The target is an IPExxxVDY family protein from Marixanthomonas, possibly a single domain of it, with this sequence: MGKLKLVLEDDFKEDFQIVAIHCGAAPFKLAYYLNKYVNLRLKRRRTDLAFSKDGLEVQFPLFEFKDTVNYTVYDLVSNTCKTAKAHTTASGGLFGTQATEENITTYLVPEYKNVDYFLKITSEYDQAPINKLLSEVNKIKPVISSYHIENEQIKSKNNLIFS

The starting design is a minibinder of 79 residues: SDALDEFIEFLRDFADDDYEFFYEILDLLLEDVDNAPEEEREEIILEFAEFLAEQIDGDVDLEELLEFFNEIVDEYFEQ

Co-folded model of the target and the binder:
């Protein structure tokens, strides 16, 4: 009976908090303001969050702060990635036809298309005080709004596992 | 500009060929100093230098970053 209970707990694990942020600023500008006004130390990861979707390689810049004092990890990621899909016939072009670009927007969490950024907060022990964080983020001038999303509301939560 | 070229050369050992990253930070710096009173420029330059130092994987000298940012800002306002 203990083995069965432990397996069921592992199947439903991954306890983190998600803050949705509506902000039109570029990723580095938001990371700069979060560091300045929320006292994070977000650093761009050298490896973007990447996958292939519908034949497209998509990459999402990821900023991370590992707070070793409070045993908490903060991950900032854009919900959108614009990919230019070239429509060239590489195997036959005698003409000077250049690649025509088609801009395709890919969403990290498609059920939240109105969200510009997610801030994922993973705590080892006690959860971080989310209400204070929301108050600080909402005071940042280019931030339109921010709110907490419960994990159970996110269908695409596997896309929020940053390994 | 000479200041920008020197800055890029200084950062060459720390860059992973992603120079767009550095230009984005410089654009933010120049936007902020241009929109701020002159007496606030030193604080803004320090804050951006500290932010850039946090983004780099090496032990970059903050005083050298400040010197480069000060020169870049000076050249910007001389134009």
């Amino acid at each position: 009976m203990g083995k069965l209970k432990l397996v069921l707990e592992d199947d439903f694990k991954e306890d983190f908090q998600i803050v949705a942020i509506h902000c039109g600023a570029a990723p580095f500008k938001l990371a700069y303001y979060l560091n300045k006004y929320v006292n994070l130390r977000l650093k761009r990861r050298r490896t973007d969050l990447a996958f292939s979707k519908d034949g497209l390689e998509v990459q999402f810049p990821l900023f991370e702060f590992k707070d070793t004092v409070n045993y908490t990890v903060y991950d900032l990621v854009s919900n959108t990635c614009k990919t230019a899909k070239a429509h060239t016939t590489a195997s036959g072009g005698l003409f000077g036809t250049q690649a025509t670009e088609e801009n395709i927007t890919t969403y990290l969490v498609p059920e939240y298309k109105n969200v510009d950024y997610f801030l994922k907060i993973t705590s080892e022990y006690d959860q971080a005080p989310i209400n204070k964080l929301l108050s600080e983020v909402n005071k940042i001038k280019p931030v339109i709004s921010s709110y907490h999303i419960e994990n159970e509301q996110i269908k695409s939560k596997n896309n929020l596992i940053f390994s | 500009s000479d200041a920008l070229d020197e800055f890029i050369e200084f950062l060459r050992d720390f860059a992973d060929d992603d120079y767009e990253f550095f230009y984005e930070i410089l654009d933010l710096l120049l936007e902020d100093v241009d929109n701020a009173p002159e007496e606030e420029r030193e604080e803004i330059i320090l804050e951006f230098a500290e932010f850039l130092a946090e983004q780099i994987d090496g032990d970059v000298d903050l005083e050298e970053l400040l010197e480069f940012f000060n020169e870049i800002v000076d050249e910007y306002f001389e134009q």

The site on the target has two parts. A helical stretch presents Phe28, Ala31, Tyr32, Tyr33 and Asn35, together with the charged Lys29 and Lys36. A basic loop carries Arg41, Leu42, Lys43, Arg44 and Arg46, and a strand adds Phe63 nearby. The binder meets this surface with its second and third helices and the loop after the third.

All structures and effects here are computed: a prediction, not an experiment, decides each outcome. Each step makes replacements in the working design, the best one so far, and is compared with it.

## Step 1: Glu47Val/Ile56Thr

Binder Glu47, in helix 3, hydrogen-bonds to target Tyr32 and forms a salt bridge with Lys36. Binder Ile56, in the loop, only grazes target Lys43 and Arg46. With valine and threonine in their places, predicted affinity falls sharply, and the starting design is kept.

The variant cannot be placed reliably on the target, so its contacts are unknown. Valine can make neither of the glutamate's polar interactions, which is a plausible cost, but the threonine may also contribute.

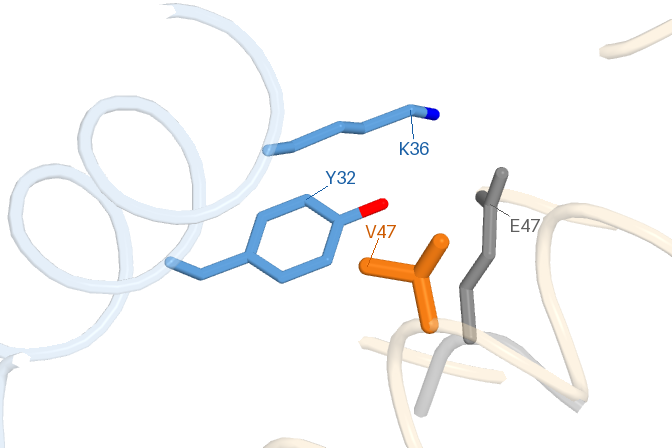
Glu47Val beside target Tyr32 and Lys36, with the old side chain in gray, the new one in orange and target residues in blue. The close-ups each come from a single predicted structure, whose polar contacts are dashed; a bond that most other predictions lack is treated as absent in the text.

## Step 2: Phe51Tyr

Binder Phe51, in helix 3, rests against target Phe28, Ala31 and Tyr32. Tyrosine adds just a hydroxyl to its ring. The modelled interaction gets much weaker, so Phe51 stays.

No dependable bound structure emerges. The likely difficulty is that a hydroxyl needs both room and a hydrogen-bond partner, and this largely nonpolar patch may offer neither.

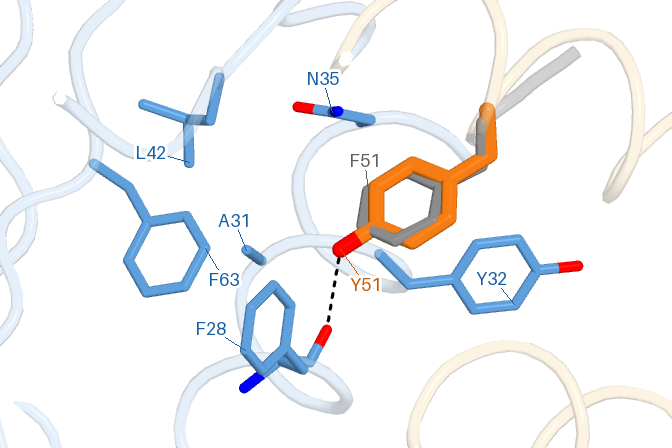
Phe51Tyr among target Phe28, Ala31, Tyr32, Asn35, Leu42 and Phe63.

## Step 3: Phe21Trp/Phe51Trp

Two binder rings are enlarged: Phe21 in helix 2, which touches target Phe28, and Phe51, which covers target Phe28, Ala31 and Tyr32. Predicted affinity falls steeply, and both replacements are dropped.

The binder's position becomes uncertain. Tryptophan may be too bulky at position 51, in keeping with the tyrosine result, although its effect cannot be separated from that at position 21.

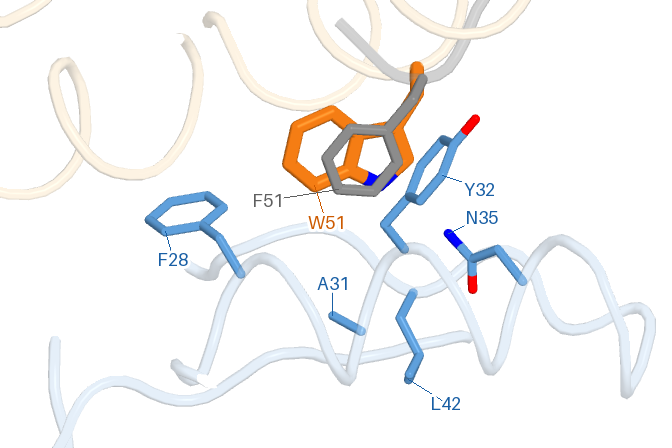
Phe51Trp with target Phe28, Ala31, Tyr32, Asn35 and Leu42.

## Step 4: Gln55Glu/Asp57Phe

Binder Gln55 hydrogen-bonds to the backbone of target Leu42 and Arg44, and its own backbone bonds to target Arg46. Binder Asp57 forms salt bridges with target Lys43 and Arg46. Replacing both makes the modelled interaction far weaker, and the working design is unchanged.

With no trustworthy complex to inspect, the explanation rests on chemistry. Glutamate has glutamine's shape but cannot donate a hydrogen bond to a backbone carbonyl, and phenylalanine cannot form salt bridges. Either loss could loosen the hold on the target's loop.

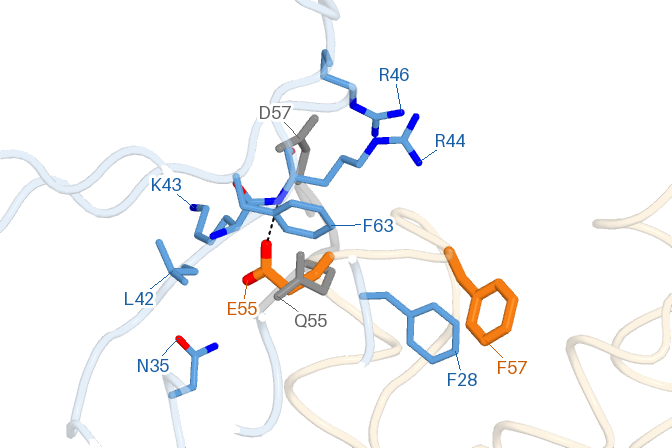
Gln55Glu/Asp57Phe near target Phe28, Leu42, Lys43, Arg44 and Arg46.

## Step 5: Glu24Asp/Leu28Lys

In binder helix 2, Glu24 lies against target Phe28, while Leu28 contacts target Phe28 and Lys29. The result is a large fall in predicted affinity, and neither replacement is kept.

The shorter Asp24 hardly reaches target Phe28. Binder Lys28 still meets that ring but no longer touches target Lys29. Elsewhere, binder Glu31 loses its salt bridge to target Lys29, and binder Glu47 loses its hydrogen bond to Tyr32 and its packing against Lys36. New contacts from binder Phe21 to target Arg44 and Phe63 do not compensate. A positive charge near target Lys29 may unsettle the interface, though the shortening at position 24 could matter too.

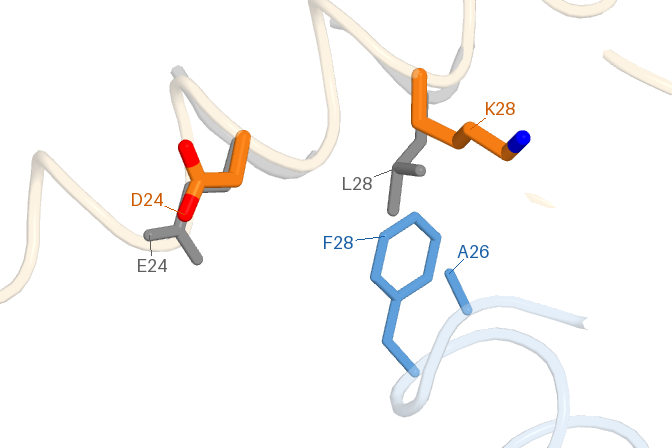
Glu24Asp/Leu28Lys with target Ala26 and Phe28, the old binder overlaid on the new pose.

## Step 6: Leu28Glu/Gln55Tyr

This step alters binder Leu28, which sits on target Phe28 and Lys29, and binder Gln55, which bonds to the backbone of the target's loop. The modelled interaction gets markedly weaker, so the pair is discarded.

The prediction settles on no reliable arrangement. Glutamate removes a hydrophobic surface, and tyrosine puts a large ring where an amide was. Either could be responsible.

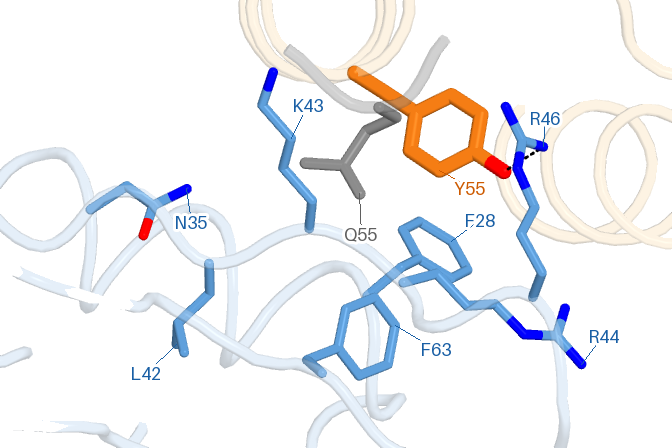
Gln55Tyr with target Phe28, Asn35, Leu42, Lys43, Arg44, Arg46 and Phe63.

## Step 7: Ile56Arg

Binder Ile56, in glancing contact with target Lys43 and Arg46, becomes arginine. Predicted affinity falls a long way, and isoleucine is retained.

The new arginine lies close to target Arg46, and binder Asp57 loses its salt bridge to that residue, although binder Ile25 gains contact with target Phe28. Repulsion between like charges probably contributes. A position that scarcely touches the target can still disturb a neighbour's interaction.

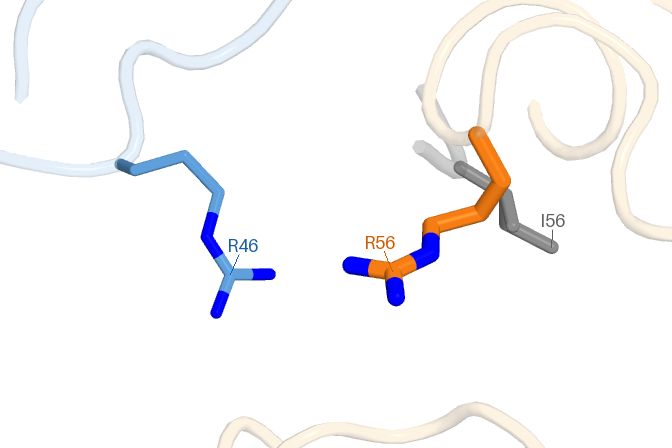
Ile56Arg and target Arg46.

## Step 8: Glu47Phe/Glu54Lys

Two acids in binder helix 3 are replaced: Glu47, the partner of target Tyr32 and Lys36, and Glu54, which pairs with target Arg41. The modelled interaction becomes much weaker, leaving the working design as it was.

The bound structure is too uncertain to read. Neither original salt bridge is possible now, and the lysine adds positive charge opposite a basic surface, so a poorer charge match is a reasonable inference.

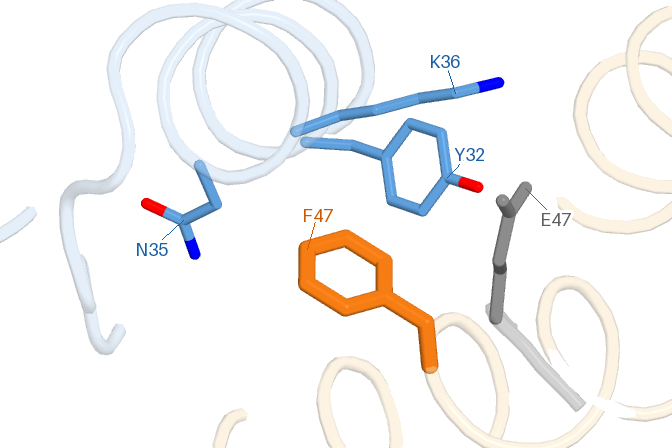
Glu47Phe beside target Tyr32, Asn35 and Lys36.

## Step 9: Glu24His/Phe51Leu

Binder Glu24 and Phe51 both touch target Phe28, and the latter also reaches target Ala31 and Tyr32. With histidine and leucine there, predicted affinity falls heavily. The variant is set aside.

No credible placement is found. Leucine may fill the patch less completely than phenylalanine, which would fit a need for a particular shape at position 51, but histidine's share is unknown.

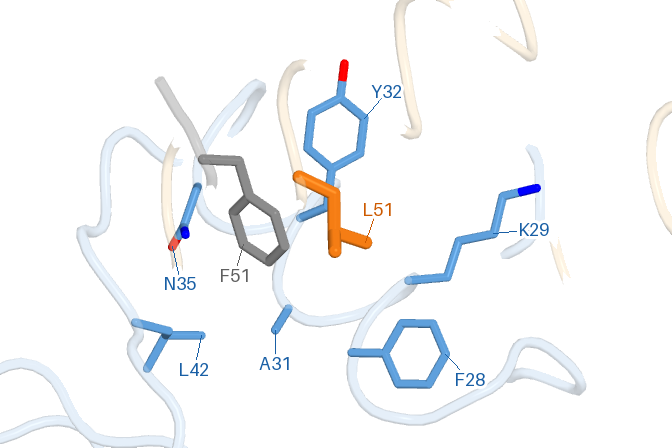
Phe51Leu among target Phe28, Lys29, Ala31, Tyr32, Asn35 and Leu42.

## Step 10: Phe21Leu/Phe48Asn

Binder Phe21 leans on target Phe28, and binder Phe48 on target Tyr32. Without these two rings the modelled interaction gets weaker, and the replacements are not adopted.

Binder Leu21 still contacts target Phe28 and also reaches Arg44, while binder Asp16 gains a salt bridge to target Arg46. Binder Asn48, however, only brushes Tyr32. Lost nonpolar contact there is a likely cause, though this step does not isolate it.

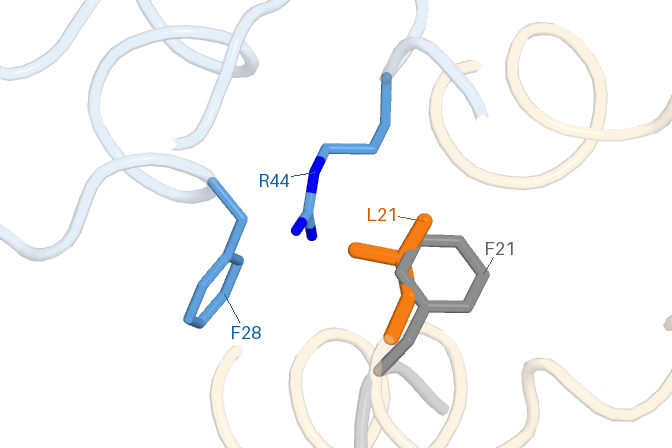
Phe21Leu with target Phe28 and Arg44.

## Step 11: Ile56Leu

Binder Ile56, at the fringe of target Lys43 and Arg46, is exchanged for its isomer leucine. Predicted affinity falls, so Ile56 remains.

Leucine makes no consistent contact with the target, while binder Asp57 gains packing against target Lys43. These small shifts do not explain the result. Isoleucine may help to shape the binder's loop, a role that threonine and arginine could also have disturbed.

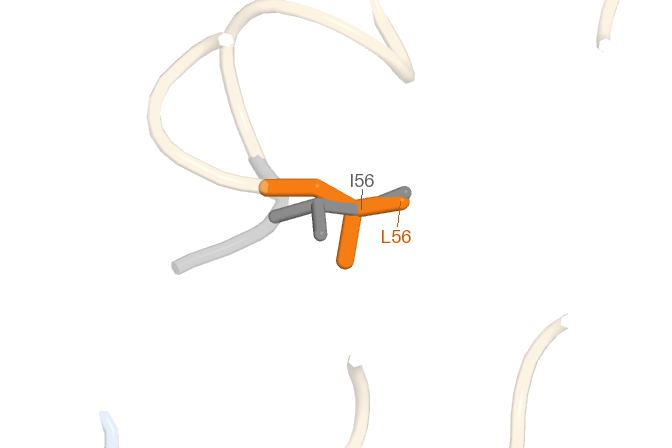
Ile56Leu, with no target residue near enough to be drawn.

## Step 12: Tyr23Arg

Binder Tyr23 lies in helix 2 and has no persistent contact with the target. Arginine here makes the modelled interaction weaker and is not carried forward.

The new side chain does not engage the target either, so contacts give no explanation. Added positive charge or an effect on the binder's own fold is possible.

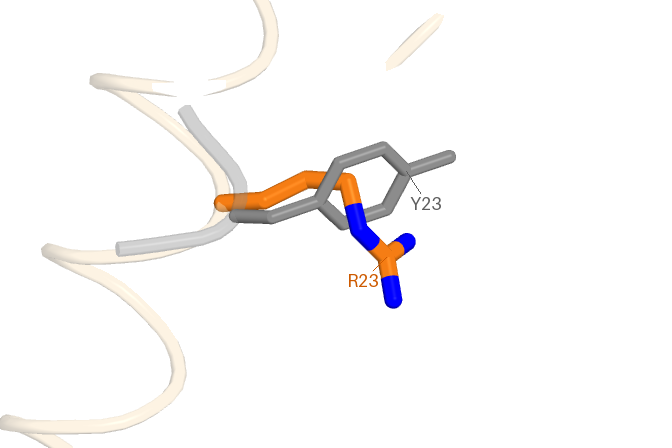
Tyr23Arg, with no target residue within drawing distance.

## Step 13: Asp32Glu

Binder Asp32, in helix 2, just skims target Tyr32 and Tyr33. Glutamate keeps the charge and adds one methylene group. Predicted affinity rises, and this variant becomes the working design.

Binder Glu32 forms a salt bridge with target Lys29, and it both hydrogen-bonds to and lies against target Tyr33. Target Phe28 gains contact with binder Ile25 and loses it with binder Leu28. The extra length apparently brings the carboxylate within reach of partners that aspartate misses.

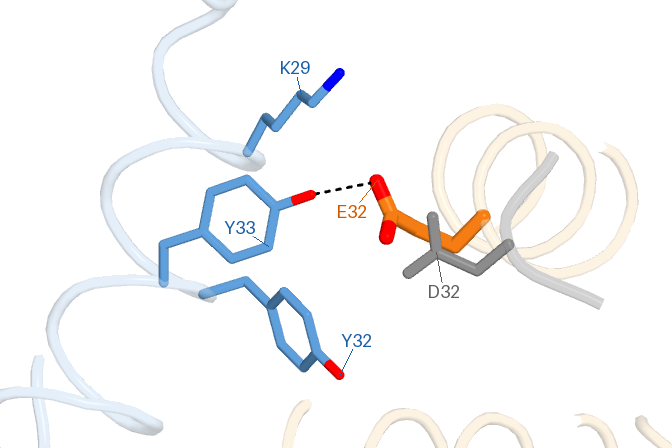
Asp32Glu with target Lys29, Tyr32 and Tyr33.

## Step 14: Glu32Gln

Binder Glu32, now engaged with target Lys29 and Tyr33, becomes a neutral amide of similar size. The modelled interaction gets far weaker, so the working design keeps glutamate.

Glutamine retains the hydrogen bond to target Tyr33 but not the packing or the salt bridge. Binder Ile25 and Phe51 lose contact with target Phe28, and binder Glu47 stops packing against target Tyr32. Gains at the target's loop, including salt bridges from binder Asp16 to Arg46 and binder Asp18 to Arg44, do not offset this. Together with step 13, the result suggests that position 32 needs both reach and negative charge.

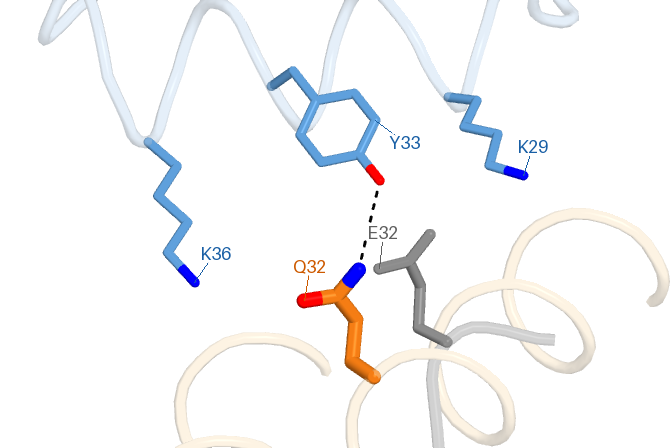
Glu32Gln with target Lys29, Tyr33 and Lys36.

## Step 15: Phe48Val/Glu54Ile

In the working design, binder Phe48 contacts target Tyr32, while binder Glu54 hydrogen-bonds to target Asn35 and forms a salt bridge with Arg41. With branched nonpolar residues at both positions, the modelled interaction gets stronger. Both join Glu32 in the working design.

Binder Val48 maintains contact with target Tyr32, and binder Ile54 lies against target Arg41 and Lys43. Binder Glu32 now also touches target Tyr32, and binder Phe51 reaches target Asn35. Arginine and lysine have long hydrocarbon stems, and packing against them may repay the lost salt bridge. The gain belongs to the pair, since neither replacement is tested alone.

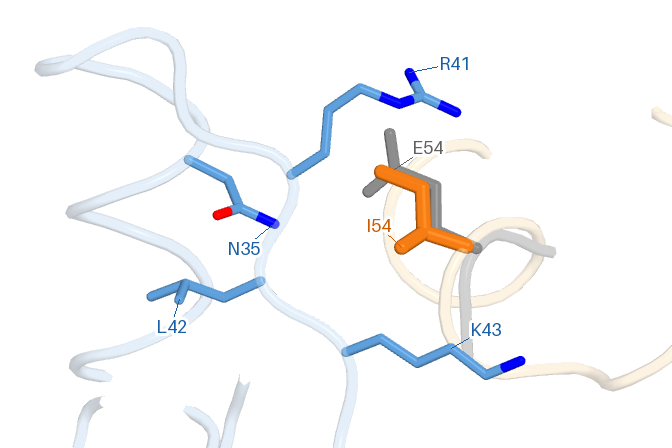
Glu54Ile beside target Asn35, Arg41, Leu42 and Lys43.

## Step 16: Gln55Asn/Asp57His

Binder Gln55 makes its hydrogen bonds to the target's loop and also touches target Phe28 and Lys43. Binder Asp57 pairs with target Lys43 and Arg46. On replacing them, predicted affinity falls, and the working design stands.

Binder Asn55 still bonds to the backbone of target Leu42 and Arg44 and touches Lys43, but it loses the contacts with Phe28 and Arg46. Binder His57 hydrogen-bonds to and rests on target Arg46, without salt bridges. Binder Glu24 and Ile25 also leave target Phe28, and binder Phe51 leaves target Asn35. Shorter reach, lost charge or both probably account for the decline.

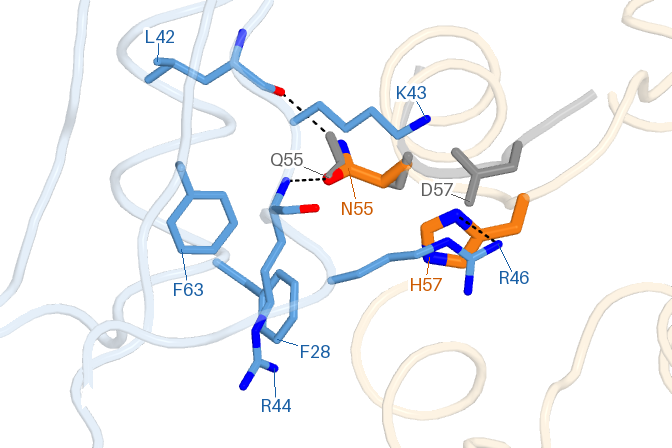
Gln55Asn/Asp57His with target Phe28, Leu42, Lys43, Arg44, Arg46 and Phe63.

## The resulting design

The best design comes from step 15 and carries Asp32Glu/Phe48Val/Glu54Ile. Its predicted affinity is far higher than that of the starting design, and its interface is modelled with confidence. Its sequence is: SDALDEFIEFLRDFADDDYEFFYEILDLLLEEVDNAPEEEREEIILEVAEFLAIQIDGDVDLEELLEFFNEIVDEYFEQ

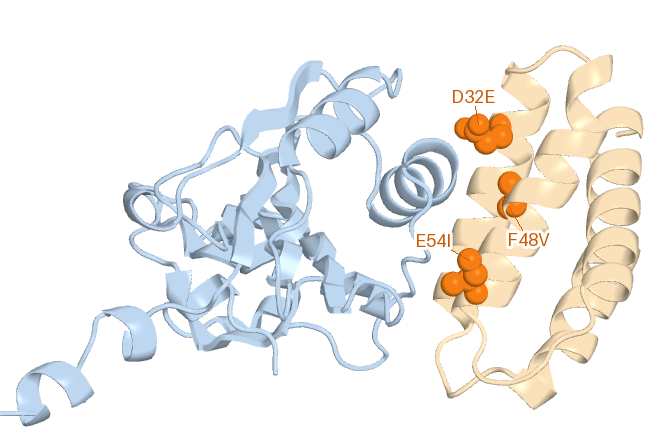
The whole final complex, with the target in pale blue, the binder in pale orange and side chains that differ from the start as orange spheres.

## What the target wants from a binder

The predictions favor nonpolar cover over target Phe28, Ala31 and Tyr32. Phenylalanine at binder position 51 is central, and even an added hydroxyl is costly. Binder Phe21, Ile25, Leu28, Val48 and the stem of Glu24 complete the cover. Position 48 can do without a ring, at least alongside Ile54, whereas variants with polar residues at binder position 28 or 48 fare worse, though each carries a second replacement.

Around this patch, the predictions favor glutamates: binder Glu31 for target Lys29, binder Glu47 for target Tyr32 and Lys36, and binder Glu32 for target Tyr32 and Tyr33. Glutamate outperforms both aspartate and glutamine at position 32, although its salt bridge to Lys29 is absent from the final model.

At the target's basic loop, the favored binder residues are Gln55 for hydrogen bonds to the backbone, Asp57 for salt bridges and Ile56 between them. Not every target charge needs an opposite one, as binder Ile54 shows in combination with Val48. The changes to avoid, on these predictions, are larger rings at position 51, loss of the Gln55 and Asp57 pair, and added positive charge, which accompanies a weaker modelled interaction wherever a lysine or arginine is introduced.